# A nanobody interface on a DUF5615 domain

A tyrosine one residue from the end of the target chain lies on a strand, offering a binder both an aromatic ring and a backbone for hydrogen bonding. The target is a DUF5615 domain-containing protein from Planctomycetota, and the binder is a nanobody of 112 residues. All structures here are computed, and every verdict on binding comes from a prediction about the interface, with nothing measured.

Target sequence: MTQAAIQFHLDECIPERVAHGLRRLDRECTTTHEAELRGATDLDHVEYCRKHAKVLVTRDRDFLRIADQGHEHAGIIFWTEKHPPSQLVRDIDALCFQTTLAELRNAVIYV

Starting nanobody: EVQLVESGGGLVQAGGSLRLSCVASGIIIEKRQLAWYRQPPGNERDWVATIVKSITLYADSVKGRFTVSRDNAKNTLYLQMNSLEPEDTATYYCWDYGLEIWGQGTLVTVSS

A model of the two together, with the target as the first chain:
Amino acid sequence: MTQAAIQFHLDECIPERVAHGLRRLDRECTTTHEAELRGATDLDHVEYCRKHAKVLVTRDRDFLRIADQGHEHAGIIFWTEKHPPSQLVRDIDALCFQTTLAELRNAVIYV
Amino acid sequence: EVQLVESGGGLVQAGGSLRLSCVASGIIIEKRQLAWYRQPPGNERDWVATIVKSITLYADSVKGRFTVSRDNAKNTLYLQMNSLEPEDTATYYCWDYGLEIWGQGTLVTVSS
């Protein structure tokens, strides 16, 4: 049985080169600009991701608080910034081989 | 006070198995993102495996040989290590991502 491909949404605080790196590895993603979410609230980003079944990639702790408050989401990858953007790309790619979109639902993964 | 205490390390021949334990106190591990790292002699700490909810993640070098798990009743994180190789020789640490705390480590030595 083929698993649905995991798609990502990068909030505006994630460097554009992360989107480029993911795409070079054939990982589908959108940026805040591409989703026309400039100026949108954190909850708007979460709802966009939930509606489109996209895993949110962020370094903004406000998304951790939103998840802790029980808001449903399609998964959050929280970049701790202990490693450079190139490692973030590799971590996201590796994650795709070891989990599914269903398992990521309402999960917060620190990288 | 939150503590993570690793145990189960020792000397083992190549091809052997060990199970490491990390007992937590001061926190409940069930909902936490926890990881095993290892530090080979003279090197930096390398990520080994992570567990969060039902998700387990492994470094390529250990995939298929190591299994991370937890026992919520015992508040304990485990690392089952099979088919050990000399390159697995290291001090193994458990790590809590949210609190950013380490245990003291447990030494694993794999002889050829």
């Amino acid at each position: 049985m083929t698993q649905a491909a995991i798609q990502f949404h990068l909030d505006e605080c994630i460097p554009e080169r992360v989107a480029h790196g993911l795409r070079r590895l054939d990982r589908e993603c959108t940026t805040t600009h591409e989703a026309e979410l400039r100026g949108a609230t954190d909850l708007d980003h979460v709802e966009y991701c939930r509606k489109h079944a996209k895993v949110l990639v962020t370094r903004d702790r406000d998304f951790l608080r939103i998840a802790d408050q029980g808001h449903e989401h399609a998964g959050i990858i929280f970049w701790t910034e202990k490693h450079p953007p190139s490692q973030l790309v590799r971590d996201i790619d590796a994650l795709c081989f070891q989990t599914t979109l269903a398992e990521l639902r309402n999960a917060v993964i620190y990288v | 006070e939150v503590q993570l205490v690793e145990s189960g390390g020792g000397l083992v021949q190549a091809g052997g198995s060990l199970r490491l334990s990390c007992v937590a106190s001061g926190i409940i591990i069930e909902k936490r993102q926890l990881a095993w790292y290892r530090q080979p002699p003279g090197n930096e700490r390398d990520w080994v495996a992570t567990i969060v909810k039902s998700i387990t993640l492994y470094a390529d070098s250990v995939k298929g040989r190591f299994t991370v798990s937890r026992d919520n009743a015992k508040n304990t994180l485990y690392l089952q290590m099979n088919s050990l190789e000399p390159e697995d020789t290291a001090t193994y640490y458990c790590w809590d991502y949210g609190l950013e705390i380490w245990g003291q480590g447990t030494l694993v030595t794999v002889s050829s």

Numbering runs sequentially along each chain and follows no antibody scheme. Each step alters the best design so far and is compared with it.

## The terminal strand and the neighbouring helix

The first step combines Gln33Tyr in CDR1 with Ser54His and Leu57Asn in CDR2. Gln33 rests against the target's Ile109 and Tyr110 and hydrogen-bonds to the Tyr110 backbone, Ser54 grazes target Glu103, and Leu57 lies against target Leu95 and Gln98. By the model, the variant is far less likely to bind, and it is discarded. It has no reliable pose. Losing the glutamine's hydrogen bond or crowding position 54 could be responsible, but this step cannot separate the causes.

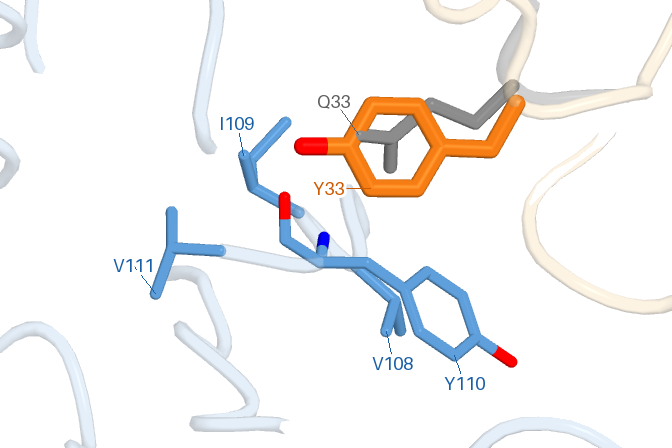
Gln33Tyr laid onto the earlier pose beside target Val108 to Val111, with the old side chain gray, the new one orange and target residues blue. These views use one predicted model apiece and draw its polar contacts as dashes; a bond that most other predictions lack is treated as absent in the text.

Next comes Leu57Asn alone, replacing the leucine that meets the target's helical Leu95 and Gln98. It is predicted to be harmless but no improvement, so leucine stays. Asn57 hydrogen-bonds to target Gln98, Ser54 bonds to target Glu103, and Ile55 moves from target Glu103 and Leu104 to Thr99, while Gln33 loses target Ile109. Polar gains apparently offset lost packing, and this substitution alone does not account for the first result.

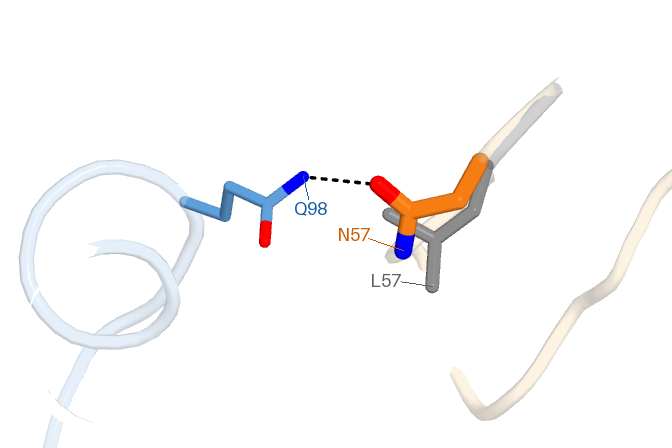
Leu57Asn beside target Gln98, with the old binder laid onto the new pose.

## CDR3 and the margins of the site

The third step pairs Ile29Val, at a CDR1 position with no lasting target contact, with Tyr97Pro, at a CDR3 position that leans on the target's Tyr110. The pair ranks higher, and both substitutions are kept. Val29 remains off the interface, Pro97 still meets Tyr110, and Leu57 lets go of target Leu95. Proline may stiffen the loop while presenting a small nonpolar ring to the tyrosine, although Val29 could share the credit.

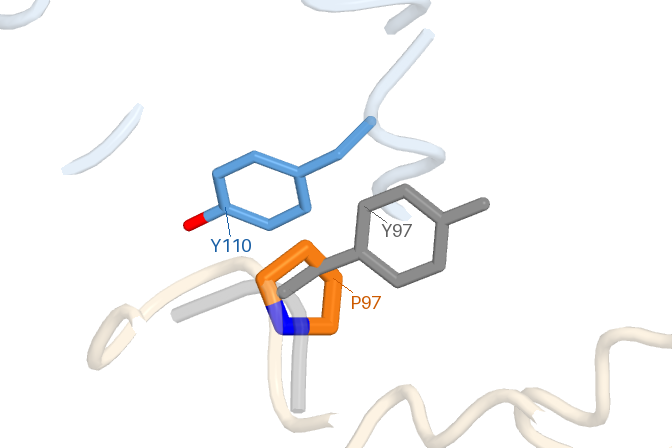
Tyr97Pro next to target Tyr110.

Trp95Tyr changes a CDR3 residue that makes no consistent contact with the target. The result is expected to be a stronger binder and becomes the best design so far. Tyr95 only brushes target Lys82, which explains little. The smaller aromatic ring may support the loop better.

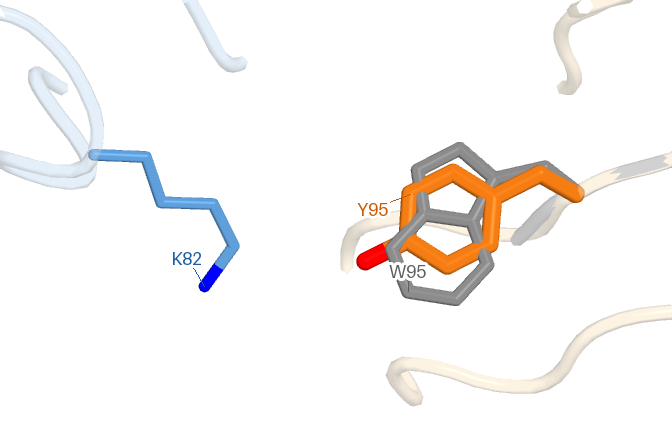
Trp95Tyr near target Lys82.

In CDR2, Thr56Leu replaces a residue that skims the target's Gln98. The ranking hardly moves, and threonine is retained. Leucine makes the same faint contact, so its extra nonpolar surface seems to find little to cover.

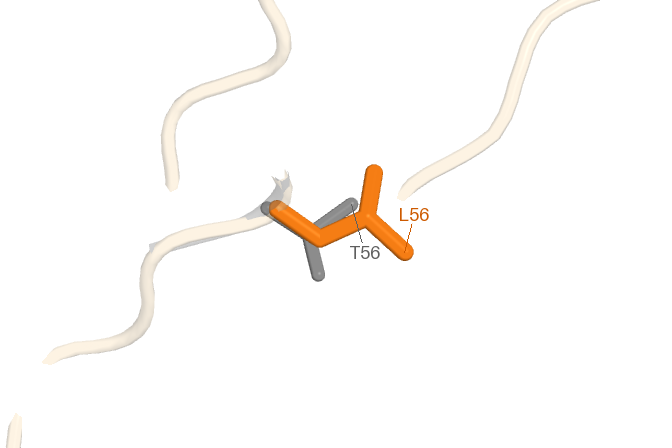
Thr56Leu, with no target residue close enough to draw.

Tyr95Leu and Pro97Ala together alter the residues that brush target Lys82 and rest on target Tyr110, respectively. This design ranks far lower and is dropped. Leu95 has no lasting contact, while Ala97 still reaches Tyr110. So small a change in contacts suggests that the missing rings mattered for loop shape, though neither substitution is isolated.

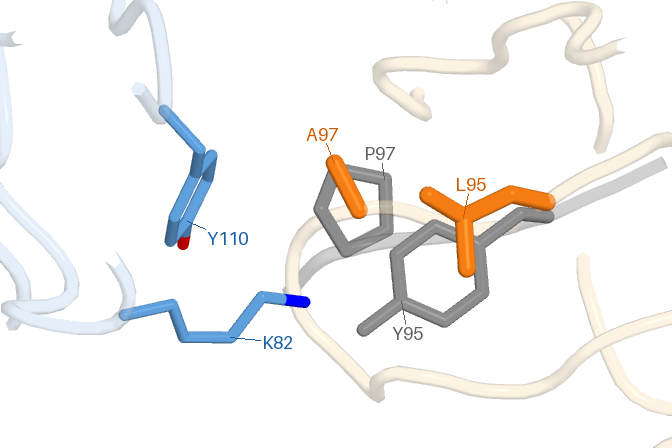
Pro97Ala and Tyr95Leu with target Lys82 and Tyr110.

Gly98Leu adds a side chain where the binder's glycine lightly touches the target's Tyr110. It is predicted to be very harmful, and glycine remains. Leucine does lie against Tyr110, so added contact is no guarantee of a better design. A branched, nonpolar group may be a poor match for a spot with charged target residues nearby.

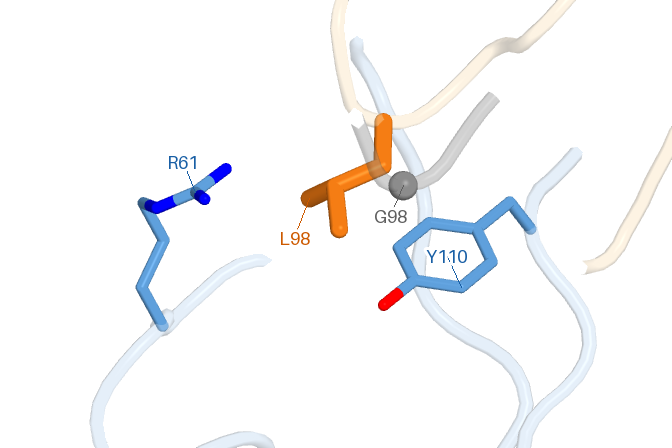
Gly98Leu with target Arg61 and Tyr110.

Pro97Gly removes the ring that sits against target Tyr110. The model makes binding far less likely, and the substitution is rejected. No dependable pose emerges. Glycine gives up both packing surface and backbone restraint, and either loss could unsettle CDR3.

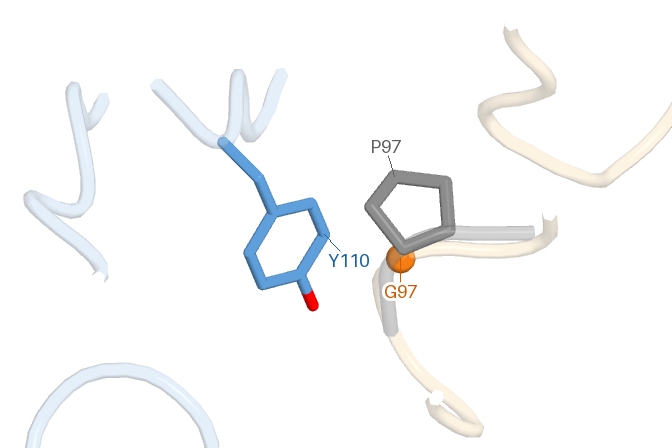
Pro97Gly beside target Tyr110.

## The CDR2 turn and the flanking loops

Ser54Tyr enlarges the residue that grazes the target's Glu103. The variant is expected to be a much weaker binder, so serine stays. Tyrosine gains nothing beyond the same marginal contact. The contacts leave the drop unexplained, but this turn may need a small residue, which would also fit the first step's result with histidine.

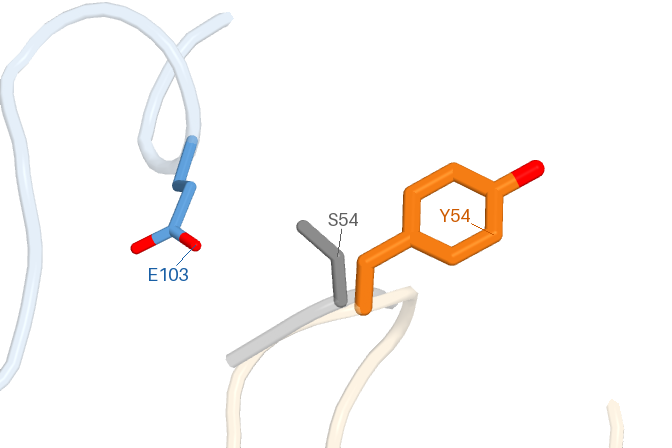
Ser54Tyr near target Glu103.

The tenth step joins Val52Pro with Glu100Leu. Val52 covers target Ile109, and Glu100 forms a salt bridge with target Lys82. The pair falls far down the ranking and is set aside. The model cannot place it with confidence. Proline may distort CDR2, and leucine cannot pair with a lysine's charge, so either could be at fault.

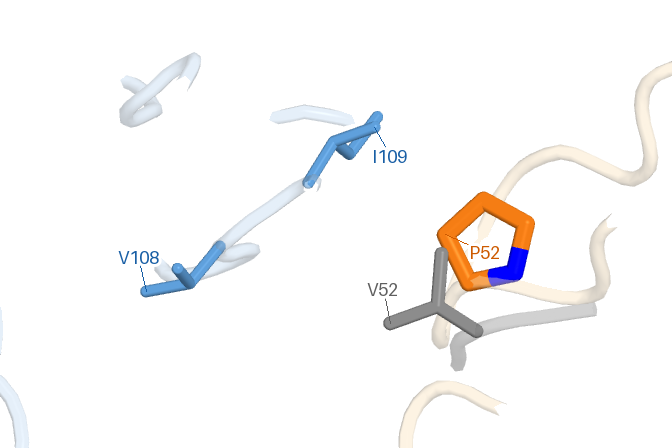
Val52Pro laid onto the earlier pose beside target Val108 and Ile109.

Arg32His alters a CDR1 residue without steady contact with the target. Predicted binding is essentially unchanged, and arginine is kept. Histidine also stays clear of the target, consistent with a peripheral position.

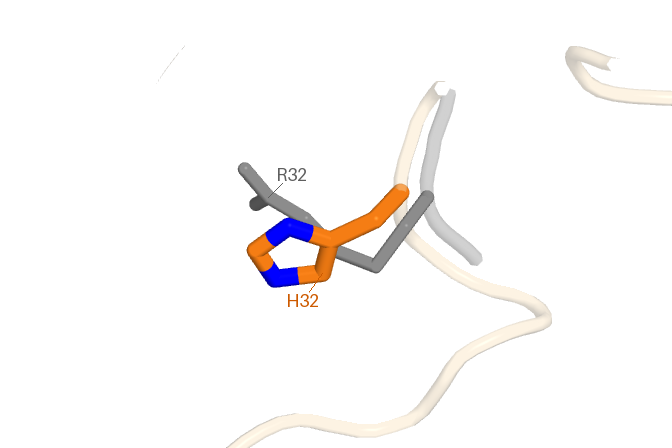
Arg32His, with no target residue within drawing range.

## The surroundings of target Tyr110

Thr56Leu returns alongside Gly98Lys, at binder positions that lightly touch target Gln98 and Tyr110, respectively. The design ranks about level with the best design so far and does not replace it. Leu56 remains marginal, but Lys98 lies along Tyr110 and forms a salt bridge with target Asp68. Lysine seems to suit this spot better than leucine because its flexible chain ends in a complementary charge. The gain may only just repay the loss of glycine's backbone freedom.

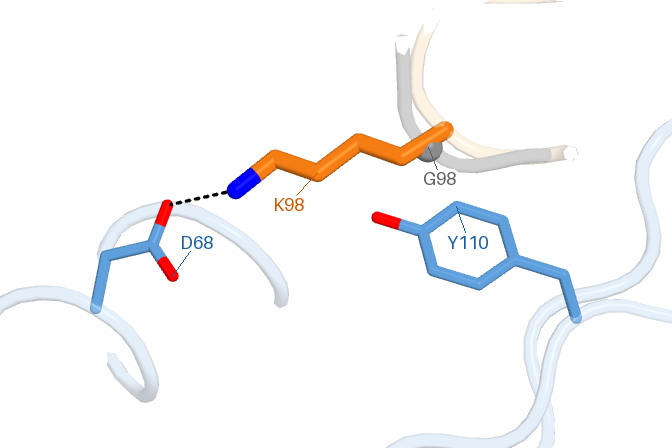
Gly98Lys with target Asp68 and Tyr110.

The next step combines Arg32His, Thr56Leu and Gly98Lys, replacing an arginine off the interface and the two residues that skim target Gln98 and Tyr110. Together they are predicted to be helpful, and all three are carried forward. Lys98 again engages target Asp68 and Tyr110, His32 and Leu56 add no contact, and Gln33 loses target Ile109. Only His32 distinguishes this design from the previous variant, yet it was neutral alone. Small effects may be adding up, though the contacts do not show how.

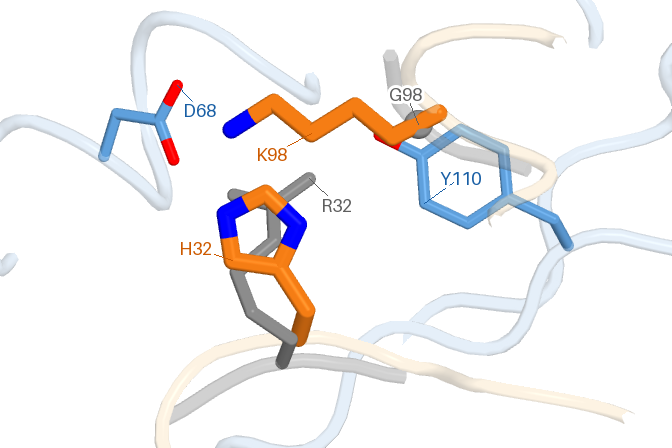
Gly98Lys and Arg32His, shown with target Asp68 and Tyr110.

Val52Lys, Tyr95Val and Pro97Ala change the residues facing target Ile109, Lys82 and Tyr110, in that order. Binding becomes far less likely, by the model, and none is adopted. The pose is uncertain. A charge against nonpolar Ile109 is plausibly costly, but removing both CDR3 rings has already accompanied a large drop without it.

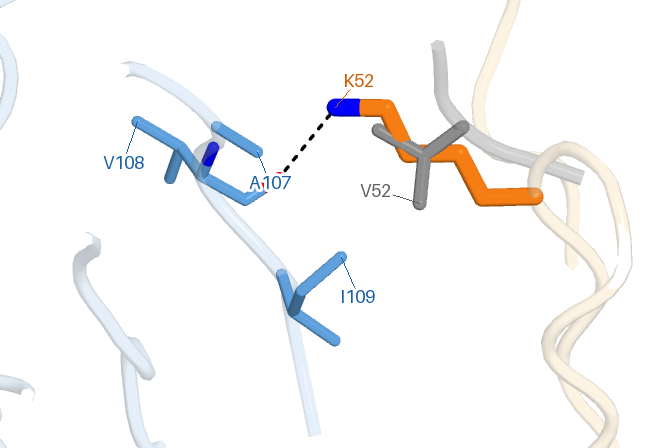
Val52Lys beside target Ala107, Val108 and Ile109.

Leu56Val, Pro97Asp and Lys98Leu follow. Leu56 skims target Gln98, Pro97 and Lys98 both meet target Tyr110, and Lys98 also pairs with target Asp68. A much weaker binder is expected, and the design is discarded. Val56 stays marginal, Asp97 scarcely reaches the tyrosine, and Leu98 keeps the ring contact without the salt bridge. The two CDR3 changes are the likelier causes, given the earlier single substitutions at these positions.

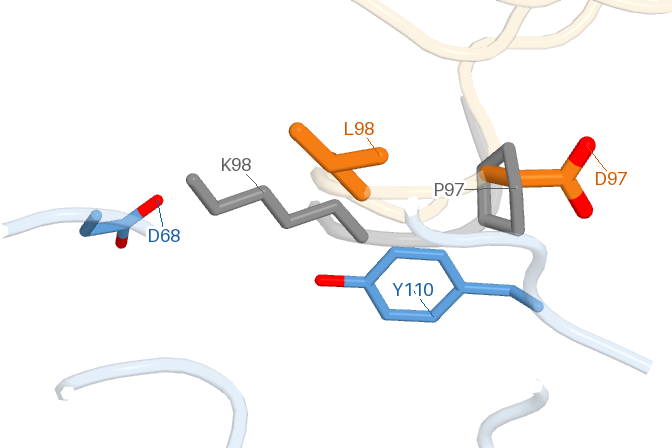
Lys98Leu and Pro97Asp with target Asp68 and Tyr110.

## CDR2 along the helix and the charged rim

Leu56Phe and Leu57Asn replace a light contact and a firmer one with the target's Gln98. They rank far lower and are not kept. No convincing pose is found. Because Asn57 was tolerated earlier, suspicion falls on the bulky phenylalanine or the combination, although the rest of the binder has since changed.

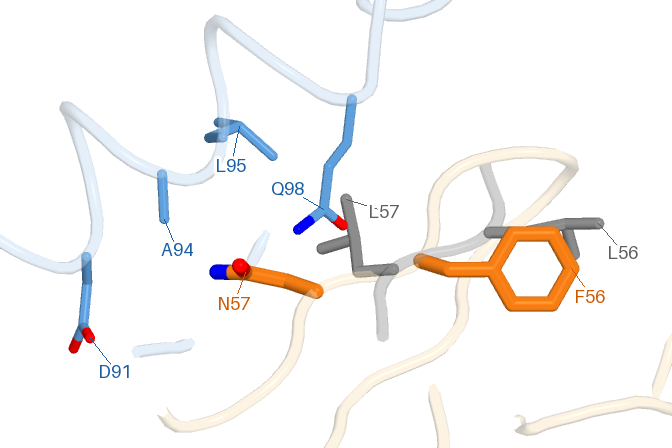
Leu57Asn and Leu56Phe with target Asp91, Ala94, Leu95 and Gln98.

Tyr58Ser shrinks a residue whose backbone hydrogen-bonds to target Gln98. It is predicted to be harmful, so tyrosine stays. Ser58 has no persistent target contact. Since serine has the same backbone groups, the ring probably helps hold them in position.

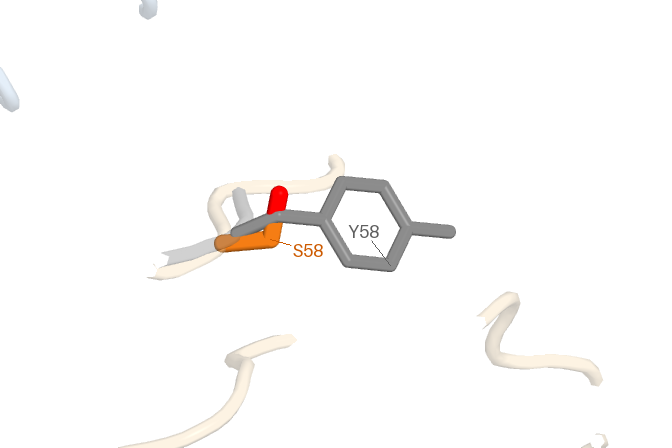
Tyr58Ser, with the old binder laid onto the new pose and no target residue near enough to draw.

Ile55Trp and Pro97Trp enlarge the residue lying on target Glu103 and Leu104 and the one lying on target Tyr110. The variant ranks lower and is passed over. Its pose shifts. Trp55 spreads across the target from Leu95 to Ile109 and hydrogen-bonds to Thr99, while Trp97 adds target Thr80, Lys82, His83 and Val111. The binder's Trp47 reaches target His83 and Gln87, and its Leu56 backbone bonds to target Gln98. However, Val52 loses target Ile109, and Lys53 loses target Arg105 and Ala107. The broader contact apparently fails to compensate for pulling CDR2 off the strand.

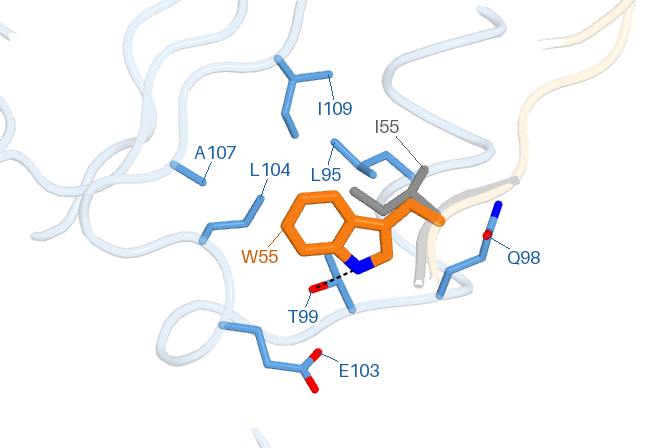
Ile55Trp among target residues including Leu95, Thr99, Leu104 and Ile109, with the old binder laid onto the new pose.

Lys53Asp, Lys98Glu and Glu100Asp alter three charged residues. Lys53 hydrogen-bonds to the target's Arg105 backbone and rests on Ala107, Lys98 engages target Asp68 and Tyr110, and Glu100 pairs with target Lys82. The set is predicted to be very harmful and is rejected. Asp53 only grazes Ala107, Glu98 keeps Tyr110 but loses the salt bridge, and framework Lys63 leaves target Gln98. Asp100 preserves the pairing with Lys82, which points to the two charge reversals as the likelier causes.

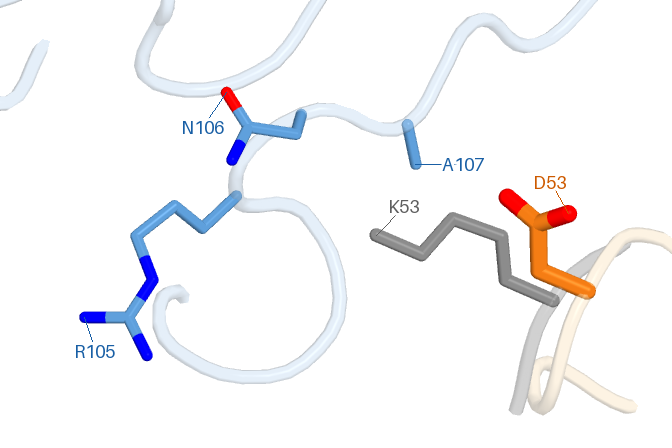
Lys53Asp beside target Arg105, Asn106 and Ala107.

## The resulting interface

The best design overall comes from the thirteenth step and carries Ile29Val, Arg32His, Thr56Leu, Trp95Tyr, Tyr97Pro and Gly98Lys. It ranks far higher than the starting nanobody, and its interface is predicted with confidence.

Final nanobody: EVQLVESGGGLVQAGGSLRLSCVASGIIVEKHQLAWYRQPPGNERDWVATIVKSILLYADSVKGRFTVSRDNAKNTLYLQMNSLEPEDTATYYCYDPKLEIWGQGTLVTVSS

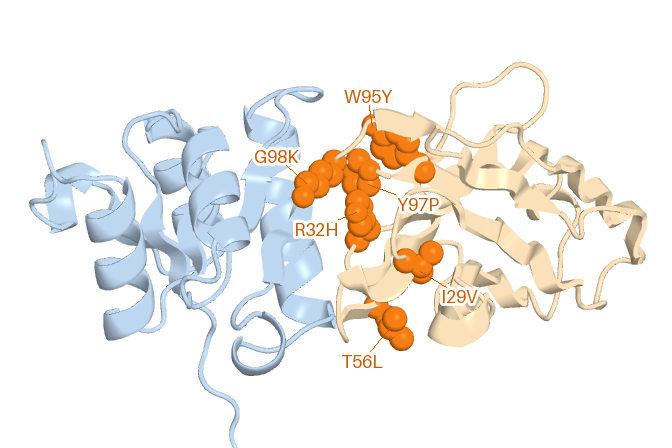
The final complex, with the target pale blue, the binder pale orange and side chains that differ from the start as orange spheres.

The predictions favor a binder that surrounds the target's Tyr110, with a glutamine at position 33 bonding to its backbone and a compact, rigid proline at 97 against its ring. Tyrosine is preferred to tryptophan at nearby position 95. On the rim, the favored design matches charges, with Lys98 facing target Asp68 and an acidic residue at 100 facing target Lys82.

In CDR2, it keeps modest nonpolar side chains, Val52 on target Ile109 and Ile55 on target Glu103 and Leu104, while Lys53 reaches the target's Arg105 backbone. Target Gln98 is held by the binder's Leu57, Lys63 and the backbone of Tyr58, whose ring appears worth keeping.

The predictions argue most directly against glycine at 97, leucine at 98, tyrosine at 54 and serine at 58. Less certainly, because these changes came in groups, they disfavor making the lysines at 53 and 98 acidic, and adding large aromatics that gain surface at the cost of CDR2's hold on the target strand.